Mutations in a nanobody designed against a UbiC transcription regulator-associated protein

Our target was a UbiC transcription regulator-associated domain-containing protein from Enterococcus.

Here is the target sequence, possibly a single domain: MITSDLKTNLNNSFKEMISHIILNSSVRLDEFHASVEDEILSIEFDIPLSIDTLRKIEFFEGDKLLSECSVFVPVNGDTLFKYRVEVK

And here is the starting nanobody, numbered sequentially like the target: EVQLVESGGGLVQAGESLRLSCAASGSDLSRAYWGWYRQPPGKQREGVAAINGYDNPDYAESVKGRFAISKANAKNTVYLQMNSLRPEDTAVYYCKVAFNKQFYWGQGTQVTVSS

The predicted pose of the binder on its target:
Amino acid sequence: MITSDLKTNLNNSFKEMISHIILNSSVRLDEFHASVEDEILSIEFDIPLSIDTLRKIEFFEGDKLLSECSVFVPVNGDTLFKYRVEVK
Amino acid sequence: EVQLVESGGGLVQAGESLRLSCAASGSDLSRAYWGWYRQPPGKQREGVAAINGYDNPDYAESVKGRFAISKANAKNTVYLQMNSLRPEDTAVYYCKVAFNKQFYWGQGTQVTVSS
């Protein structure tokens, strides 16, 4: 069982490690919103207006891939996307 | 703390132009991500235009060729030039900044385009 304090610390560490996000293996984002509340890391970013469907999200620290997720999100006007991370 | 103030909204007739301004204070935002969003009456908020920290603009298809985003780093200000306005451009326009892993929103400025 991972304690609440450790879960929060791990999520804060992950938050600080992320230098940028790559979408659909091609579009780089250097700015996003990230916060840790209630043991949950929330990452919010603007999907570029040129993307019709978000299919992959990659989180990087410099050249090092930290995490990746395959998704399927059609983009229909509101481009703000929220991604949640929970340590279990 | 970053604060944003929009200005330049108003009532115009179709075919006319407006320029919106979003002035920021509190930090150097020359490498920030700036965006304009709008919320038409009774509809969801939608993205309009953005300019990233590398000065690359991005536009919604409905405004390409009519709207232009630009920024003045010395004034910590982003602009949205809106030409050839149409009644469907009627909305509250919001400025947004993403900087240092935070989002900042302006209060919004009303744009109304009559036919």

Every structure and binding effect described here was a computational prediction, not a measurement.

1. We began in the binder's CDR3 loop with p.Phe99Trp and p.Gln102Glu. Phe99 only grazed target Glu31, and Gln102 brushed target Phe32 and His33. Adding the pair was predicted to make binding tighter, so this mutant became the running best. Trp99 stayed peripheral, but Glu102 hydrogen-bonded to target His33, a plausible partner for a carboxylate. The backbone of binder Lys101 gained a bond to target Glu31, although Lys101 lost its bonds to target Lys15 and Ala34, and binder Ala98 eased away from Glu31. The histidine bond may have helped, but we could not credit either mutation alone.

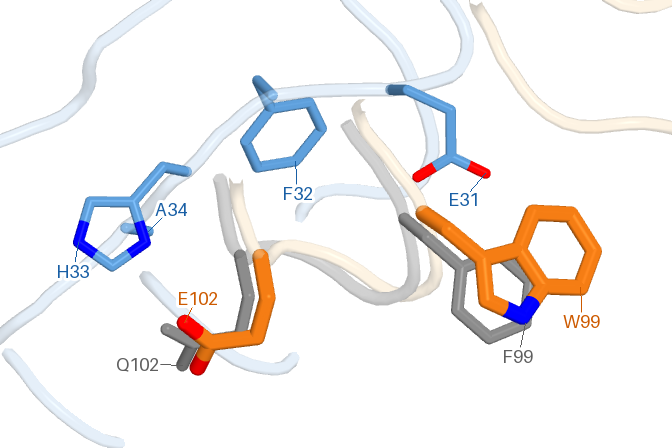
Here are p.Gln102Glu and p.Phe99Trp, with old side chains in gray, new ones in orange, and target Glu31, Phe32, His33 and Ala34 in blue. These views use one predicted model apiece and draw its polar contacts as dashes; a bond that most other predictions lack is treated as absent in the text.

2. Next came p.Asn100Lys and p.Lys101Trp. Both old residues bonded through their backbones to target Glu31; Lys101 did likewise with target His33 and lay against Phe32. Against the running best, predicted binding was far weaker. No reliable pose emerged, leaving us no new contacts to read. Perhaps a rigid indole fitted poorly where a flexible lysine had been.

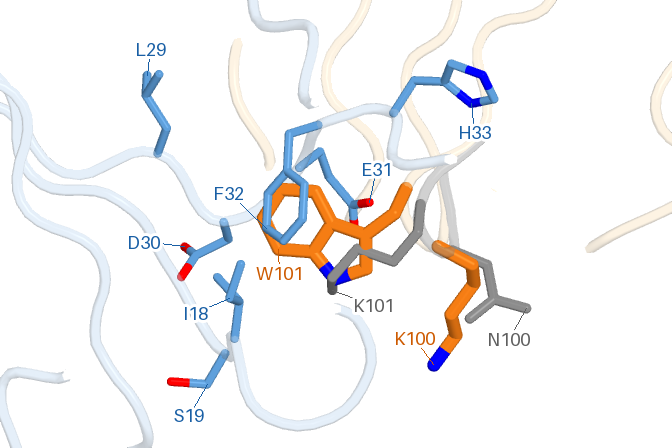
The p.Lys101Trp and p.Asn100Lys mutant is laid onto the earlier pose, beside target Ile18, Glu31, Phe32 and His33.

3. Now consider p.Asp58Glu with p.Ala98Ser. Asp58, in CDR2, rested on target Leu49 and hydrogen-bonded to the backbone of Leu49 and Ser50, while Ala98 just reached target Glu31. With these mutations, the binder was predicted to rank far below the running best, and its placement was uncertain. Glutamate keeps the charge but adds a methylene, so reach may have mattered, though the polar serine could also have contributed.

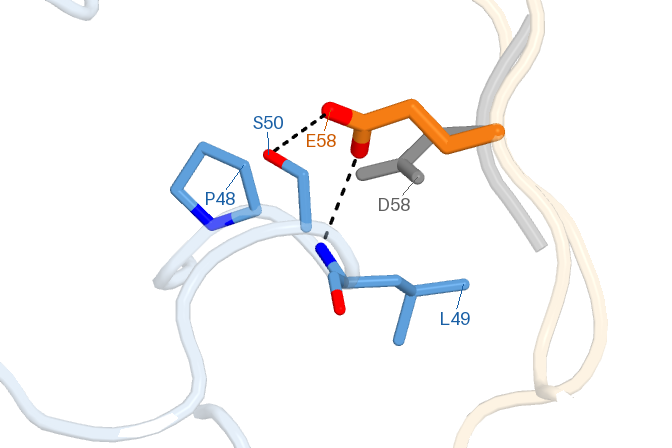
This view shows p.Asp58Glu beside target Pro48, Leu49 and Ser50.

4. Back in CDR3, we had p.Trp99Ser and p.Phe103Asn. Trp99 skimmed target Glu31, whereas Phe103 nestled against target Phe32, His33, Glu44 and Leu80. If both were made, binding was expected to be much poorer. There was no dependable model of the complex. The likelier cause was the loss of the phenyl ring, since a small, polar asparagine could hardly cover the same surface.

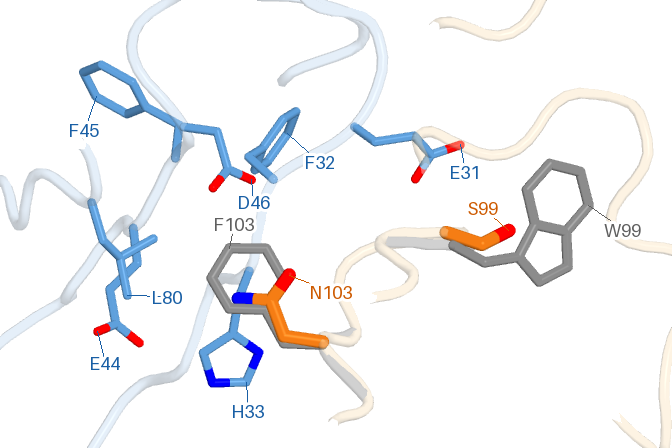
Overlaid on the earlier pose, p.Phe103Asn and p.Trp99Ser appear with target Glu31, Phe32, His33, Glu44 and Leu80.

5. This mutant carried p.Asn100Gly and p.Lys101Ala, at the positions whose backbones bonded to target Glu31; the lysine also met target Phe32 and His33. Adding them was predicted to weaken binding greatly, and the binder could not be placed with confidence. You might expect backbone bonds to survive a side-chain change, but glycine may have loosened the loop presenting them, and alanine offered little to lay against Phe32.

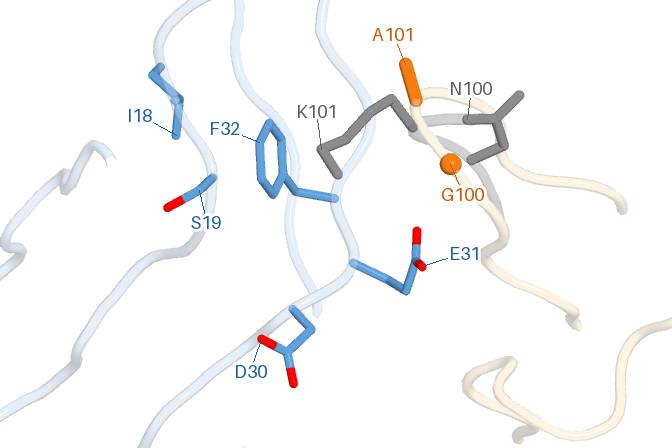
Here p.Lys101Ala and p.Asn100Gly are superimposed on the earlier pose, near target Asp30, Glu31 and Phe32.

6. Then came p.Tyr33Trp in CDR1 and p.Asn52Asp in CDR2. Binder Tyr33 leaned on target Glu31 and Asp46, while Asn52 had no consistent contact with the target. Compared with the running best, computed binding was stronger, and both mutations were carried forward. Trp33 rested on Asp46, binder Ala98 regained its packing against Glu31, and Asp52 still had no steady partner. The broader ring may have fitted this surface better, but the contacts did not clearly explain the gain or exclude an indirect effect of Asp52.

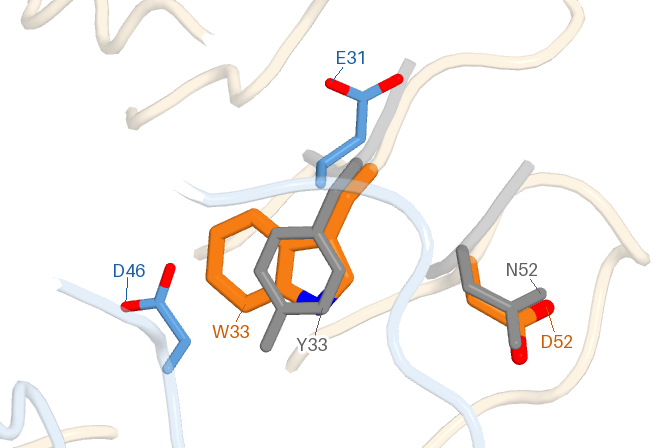
We see p.Tyr33Trp and p.Asn52Asp with target Glu31 and Asp46.

7. Take p.Asp58Glu with p.Lys101Arg. Asp58 held the backbone of target Leu49 and Ser50. Lys101 by now bonded to the backbone of target Asp30, while still engaging Glu31 and Phe32. With this pair, the binder's predicted rank fell far below the running best, and no trustworthy pose was found. Both mutations preserved charge, which suggested that side-chain length or shape mattered at one site or both.

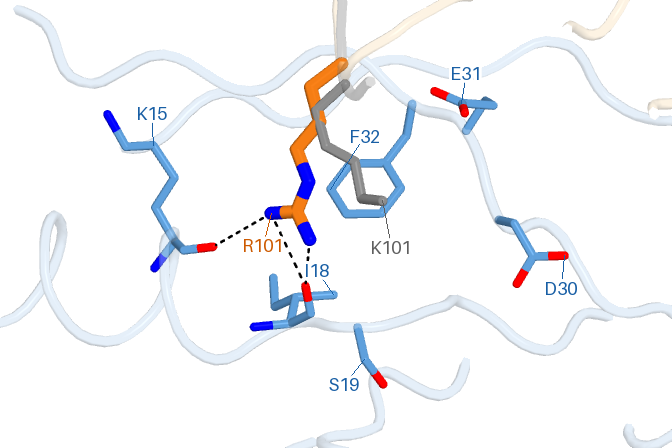
This close-up shows p.Lys101Arg among target Ile18, Ser19, Asp30, Glu31 and Phe32.

8. The next mutant combined p.Trp99His with p.Lys101Arg. Trp99 scarcely met target Glu31, and Lys101 contacted target Asp30, Glu31 and Phe32. With both made, binding was expected to be better, and this became the running best. His99 remained marginal. Arg101 kept the lysine's contacts, added hydrogen bonds to the backbone of target Ile18 and Ser19, and bonded through its own backbone to target His33. Elsewhere, binder Tyr37 gained a bond to the backbone of target Leu80, and binder Asp58 lost its bond to target Ser50. Arginine's guanidinium group can bridge backbone carbonyls, a plausible source of the gain, although His99 may have shared in it. Since arginine was accommodated here, suspicion for the previous result shifted toward Glu58.

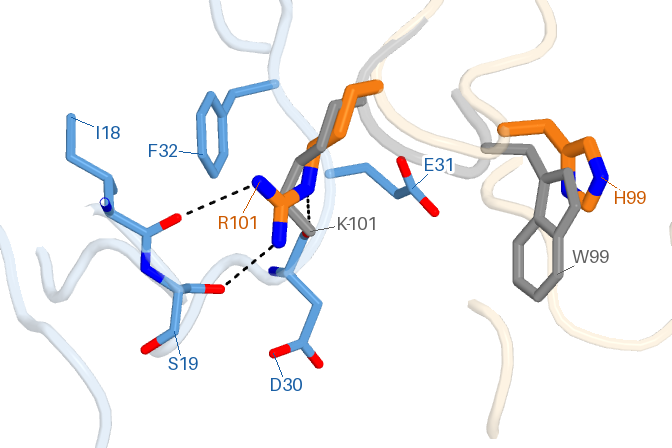
Here are p.Lys101Arg and p.Trp99His with target Ile18, Ser19, Asp30, Glu31 and Phe32.

9. In CDR2 we then had p.Asp58Glu and p.Tyr59Asn. Asp58 lay against target Leu49 and bonded to its backbone, while Tyr59 touched that leucine only lightly. Adding these mutations was predicted to make binding much weaker. The bound arrangement was unresolved, but the result fitted the idea that the longer acid suited this target loop poorly. Removing the tyrosine might also have unsettled CDR2.

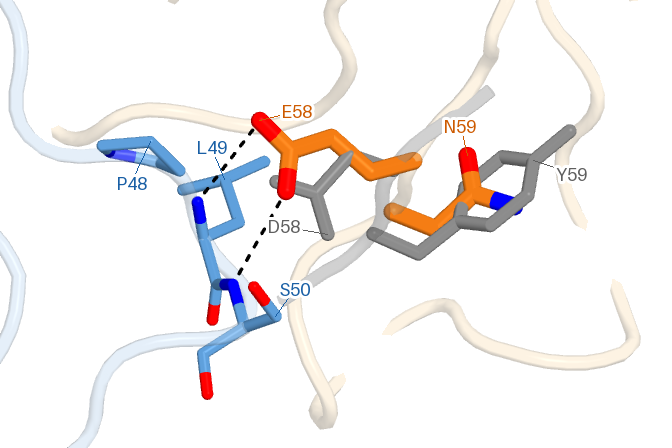
Target Pro48, Leu49 and Ser50 are drawn with p.Asp58Glu and p.Tyr59Asn.

10. Consider p.Trp33Arg with p.Asp58Ala. Binder Trp33 sat against target Asp46, and Asp58 held target Leu49. Relative to the running best, modelled binding was far weaker, with no convincing pose. An arginine near an aspartate might sound attractive, but any attraction apparently failed to make up for losing the broad ring, the hydrogen-bonding carboxylate at position 58, or both.

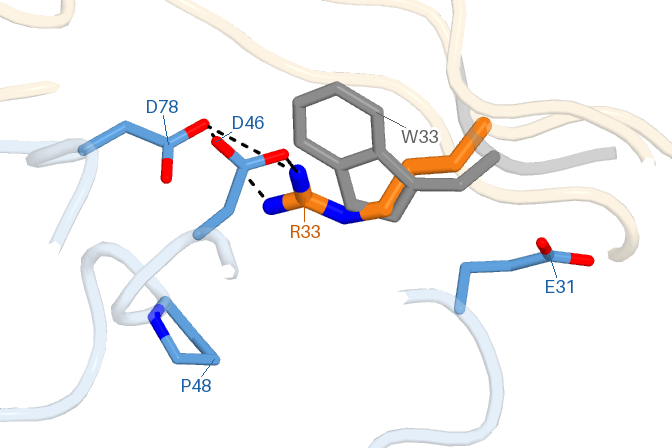
This view places p.Trp33Arg among target Glu31, Asp46, Pro48 and Asp78.

11. Next were p.Tyr54Lys and p.Asp58Glu. Tyr54 by this stage only brushed target Asp30, and Asp58 still bonded to and rested on target Leu49. With these changes, the binder was computed to rank far below the running best. This time we had a pose to inspect. Lys54 found no steady partner, while Glu58 kept the Leu49 bond and lay against target Pro48 and Leu49. Farther away, binder Tyr37 lost its bond to target Leu80, and binder Arg45 lost a backbone pairing with target Asp78. Accommodating the longer acid may have shifted the framework, though the loss of Tyr54 could also have mattered.

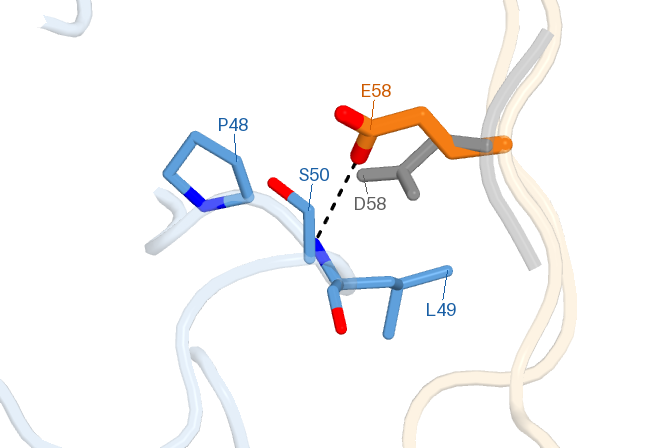
We see p.Asp58Glu next to target Pro48, Leu49 and Ser50.

12. This mutant paired p.Tyr54Asn with p.Arg101Ile. Tyr54 made glancing contact with target Asp30, while Arg101 bonded to the backbone of target Ile18, Ser19 and Asp30 and lay along Phe32. If these were made, binding was expected to be far poorer. No clear binding mode emerged. Isoleucine's short, branched side chain cannot donate hydrogen bonds, so losing the arginine's network was the likelier explanation.

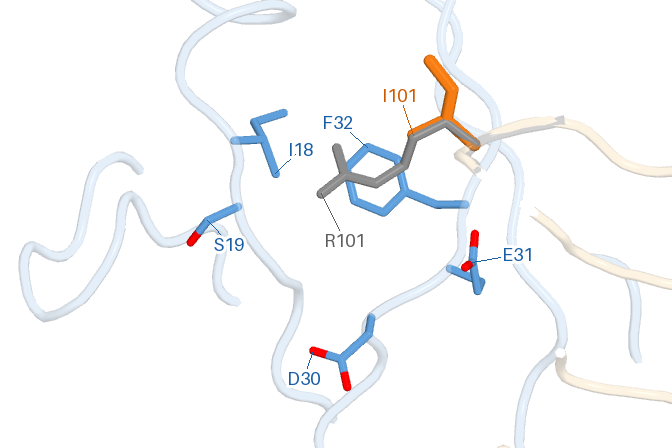
Laid onto the earlier pose, p.Arg101Ile appears with target Ile18, Ser19, Asp30, Glu31 and Phe32.

13. Then we had p.Ser30Gly and p.Asp58Ala. Binder Ser30, in CDR1, had no lasting target contact, whereas Asp58 engaged target Leu49. Adding the pair was predicted to weaken binding sharply, and the pose was uncertain. Alanine could not supply the aspartate's bond to the target backbone, which seemed the simplest reason, although glycine might also have made CDR1 more mobile.

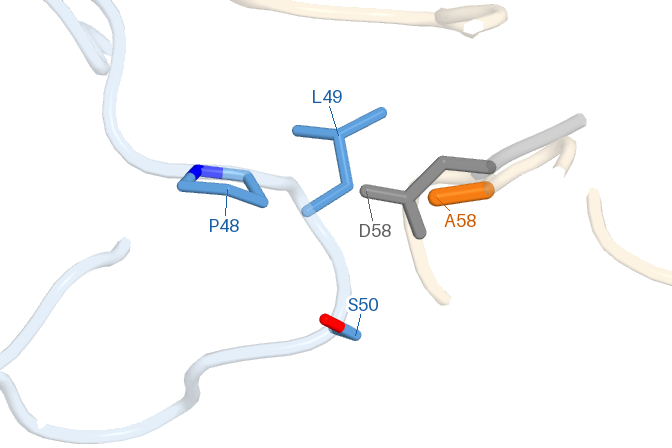
Here is p.Asp58Ala beside target Pro48, Leu49 and Ser50.

14. Now take p.Ala98His and p.Asn100His. Both old residues met target Glu31, Ala98 by packing and Asn100 through its backbone. Set against the running best, predicted binding was much weaker. Without a reliable complex, we could only infer that a ring at position 98 crowded Glu31, or that replacing Asn100 disturbed the shape of the loop.

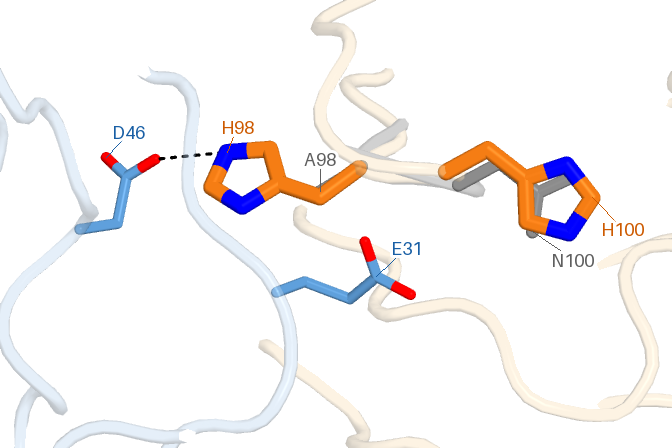
This close-up shows p.Ala98His and p.Asn100His with target Glu31 and Asp46.

15. Next came p.Tyr59Met and p.Phe103Met. Tyr59 grazed target Leu49, and Phe103 covered target Phe32, His33, Glu44 and Leu80. With the methionines, the binder was expected to rank far below the running best, and it had no well-defined position on the target. Hydrophobicity alone may not have replaced a flat ring at position 103, though the change at 59 prevented a firm conclusion.

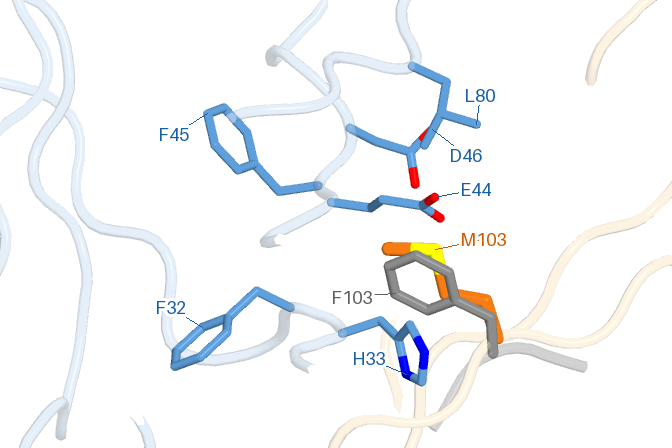
We see p.Phe103Met among target Phe32, His33, Glu44 and Leu80.

16. Another mutant joined p.Tyr59Ala to p.Arg101Tyr. Tyr59 lightly touched target Leu49, and Arg101 linked target Ile18 and Ser19 with the stretch from Asp30 to His33. If both were made, binding was predicted to be much poorer. Ala59 still skimmed Leu49. Tyr101 kept the Ile18 bond and the Phe32 packing but lost the arginine's other bonds. Binder Asp58 regained target Ser50, yet binder Tyr37 lost its bond to target Leu80, and binder Arg45 lost both its backbone pairing and its salt bridge with target Asp78. A hydroxyl probably could not stand in for the guanidinium group, and the disturbance seemed to reach the framework.

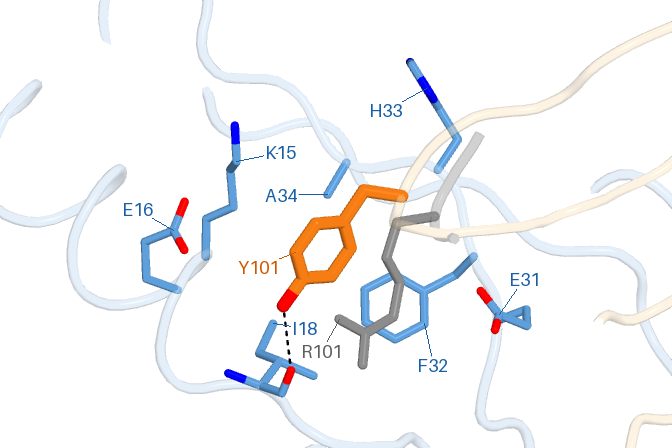
Here is p.Arg101Tyr with target Lys15, Ile18, Glu31, Phe32 and His33.

So the best design overall was mutant 8, carrying p.Tyr33Trp, p.Asn52Asp, p.Phe99His, p.Lys101Arg and p.Gln102Glu relative to the start. It was predicted to bind far better than the starting nanobody, with moderate confidence in the modelled interface.

Its sequence was: EVQLVESGGGLVQAGESLRLSCAASGSDLSRAWWGWYRQPPGKQREGVAAIDGYDNPDYAESVKGRFAISKANAKNTVYLQMNSLRPEDTAVYYCKVAHNREFYWGQGTQVTVSS

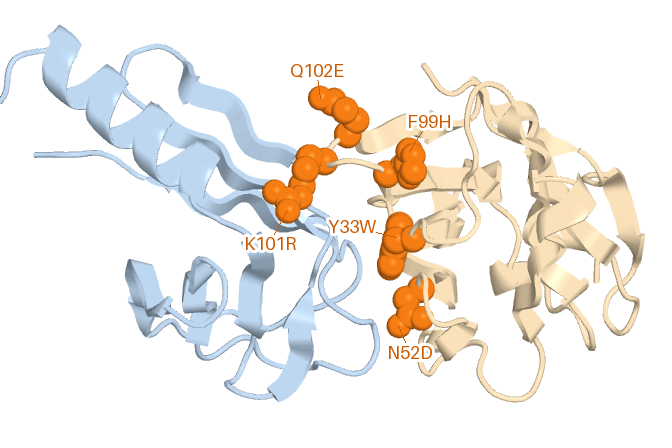
The whole final complex has the target in pale blue and the binder in pale orange, with side chains that differ from the start as orange spheres.

What, then, did this target want from a binder? In CDR3, the predictions favored a long hydrogen-bond donor at position 101, with arginine reaching the backbone of target Ile18, Ser19 and Asp30. They favored phenylalanine at 103 against target Phe32, His33, Glu44 and Leu80, and keeping the small Ala98 and Asn100 beside target Glu31. In the other loops, they favored an aromatic residue at 33 over target Asp46 and the short aspartate at 58 against target Leu49.

The binder's unchanged framework carried part of the interface too: Tyr37 bonded to target Asp46, Thr79 and Leu80, Arg45 paired with target Asp78, and Glu46 and Gly47 met target Gly77. At the base of CDR3, binder Lys96 formed a salt bridge with target Asp46.

The predictions argued against lengthening or trimming binder Asp58, removing the ring at 33 or 103, putting an uncharged residue at 101, or replacing Ala98 or Asn100. Because every mutant carried a pair of mutations, each of these preferences remained an inference about an individual position.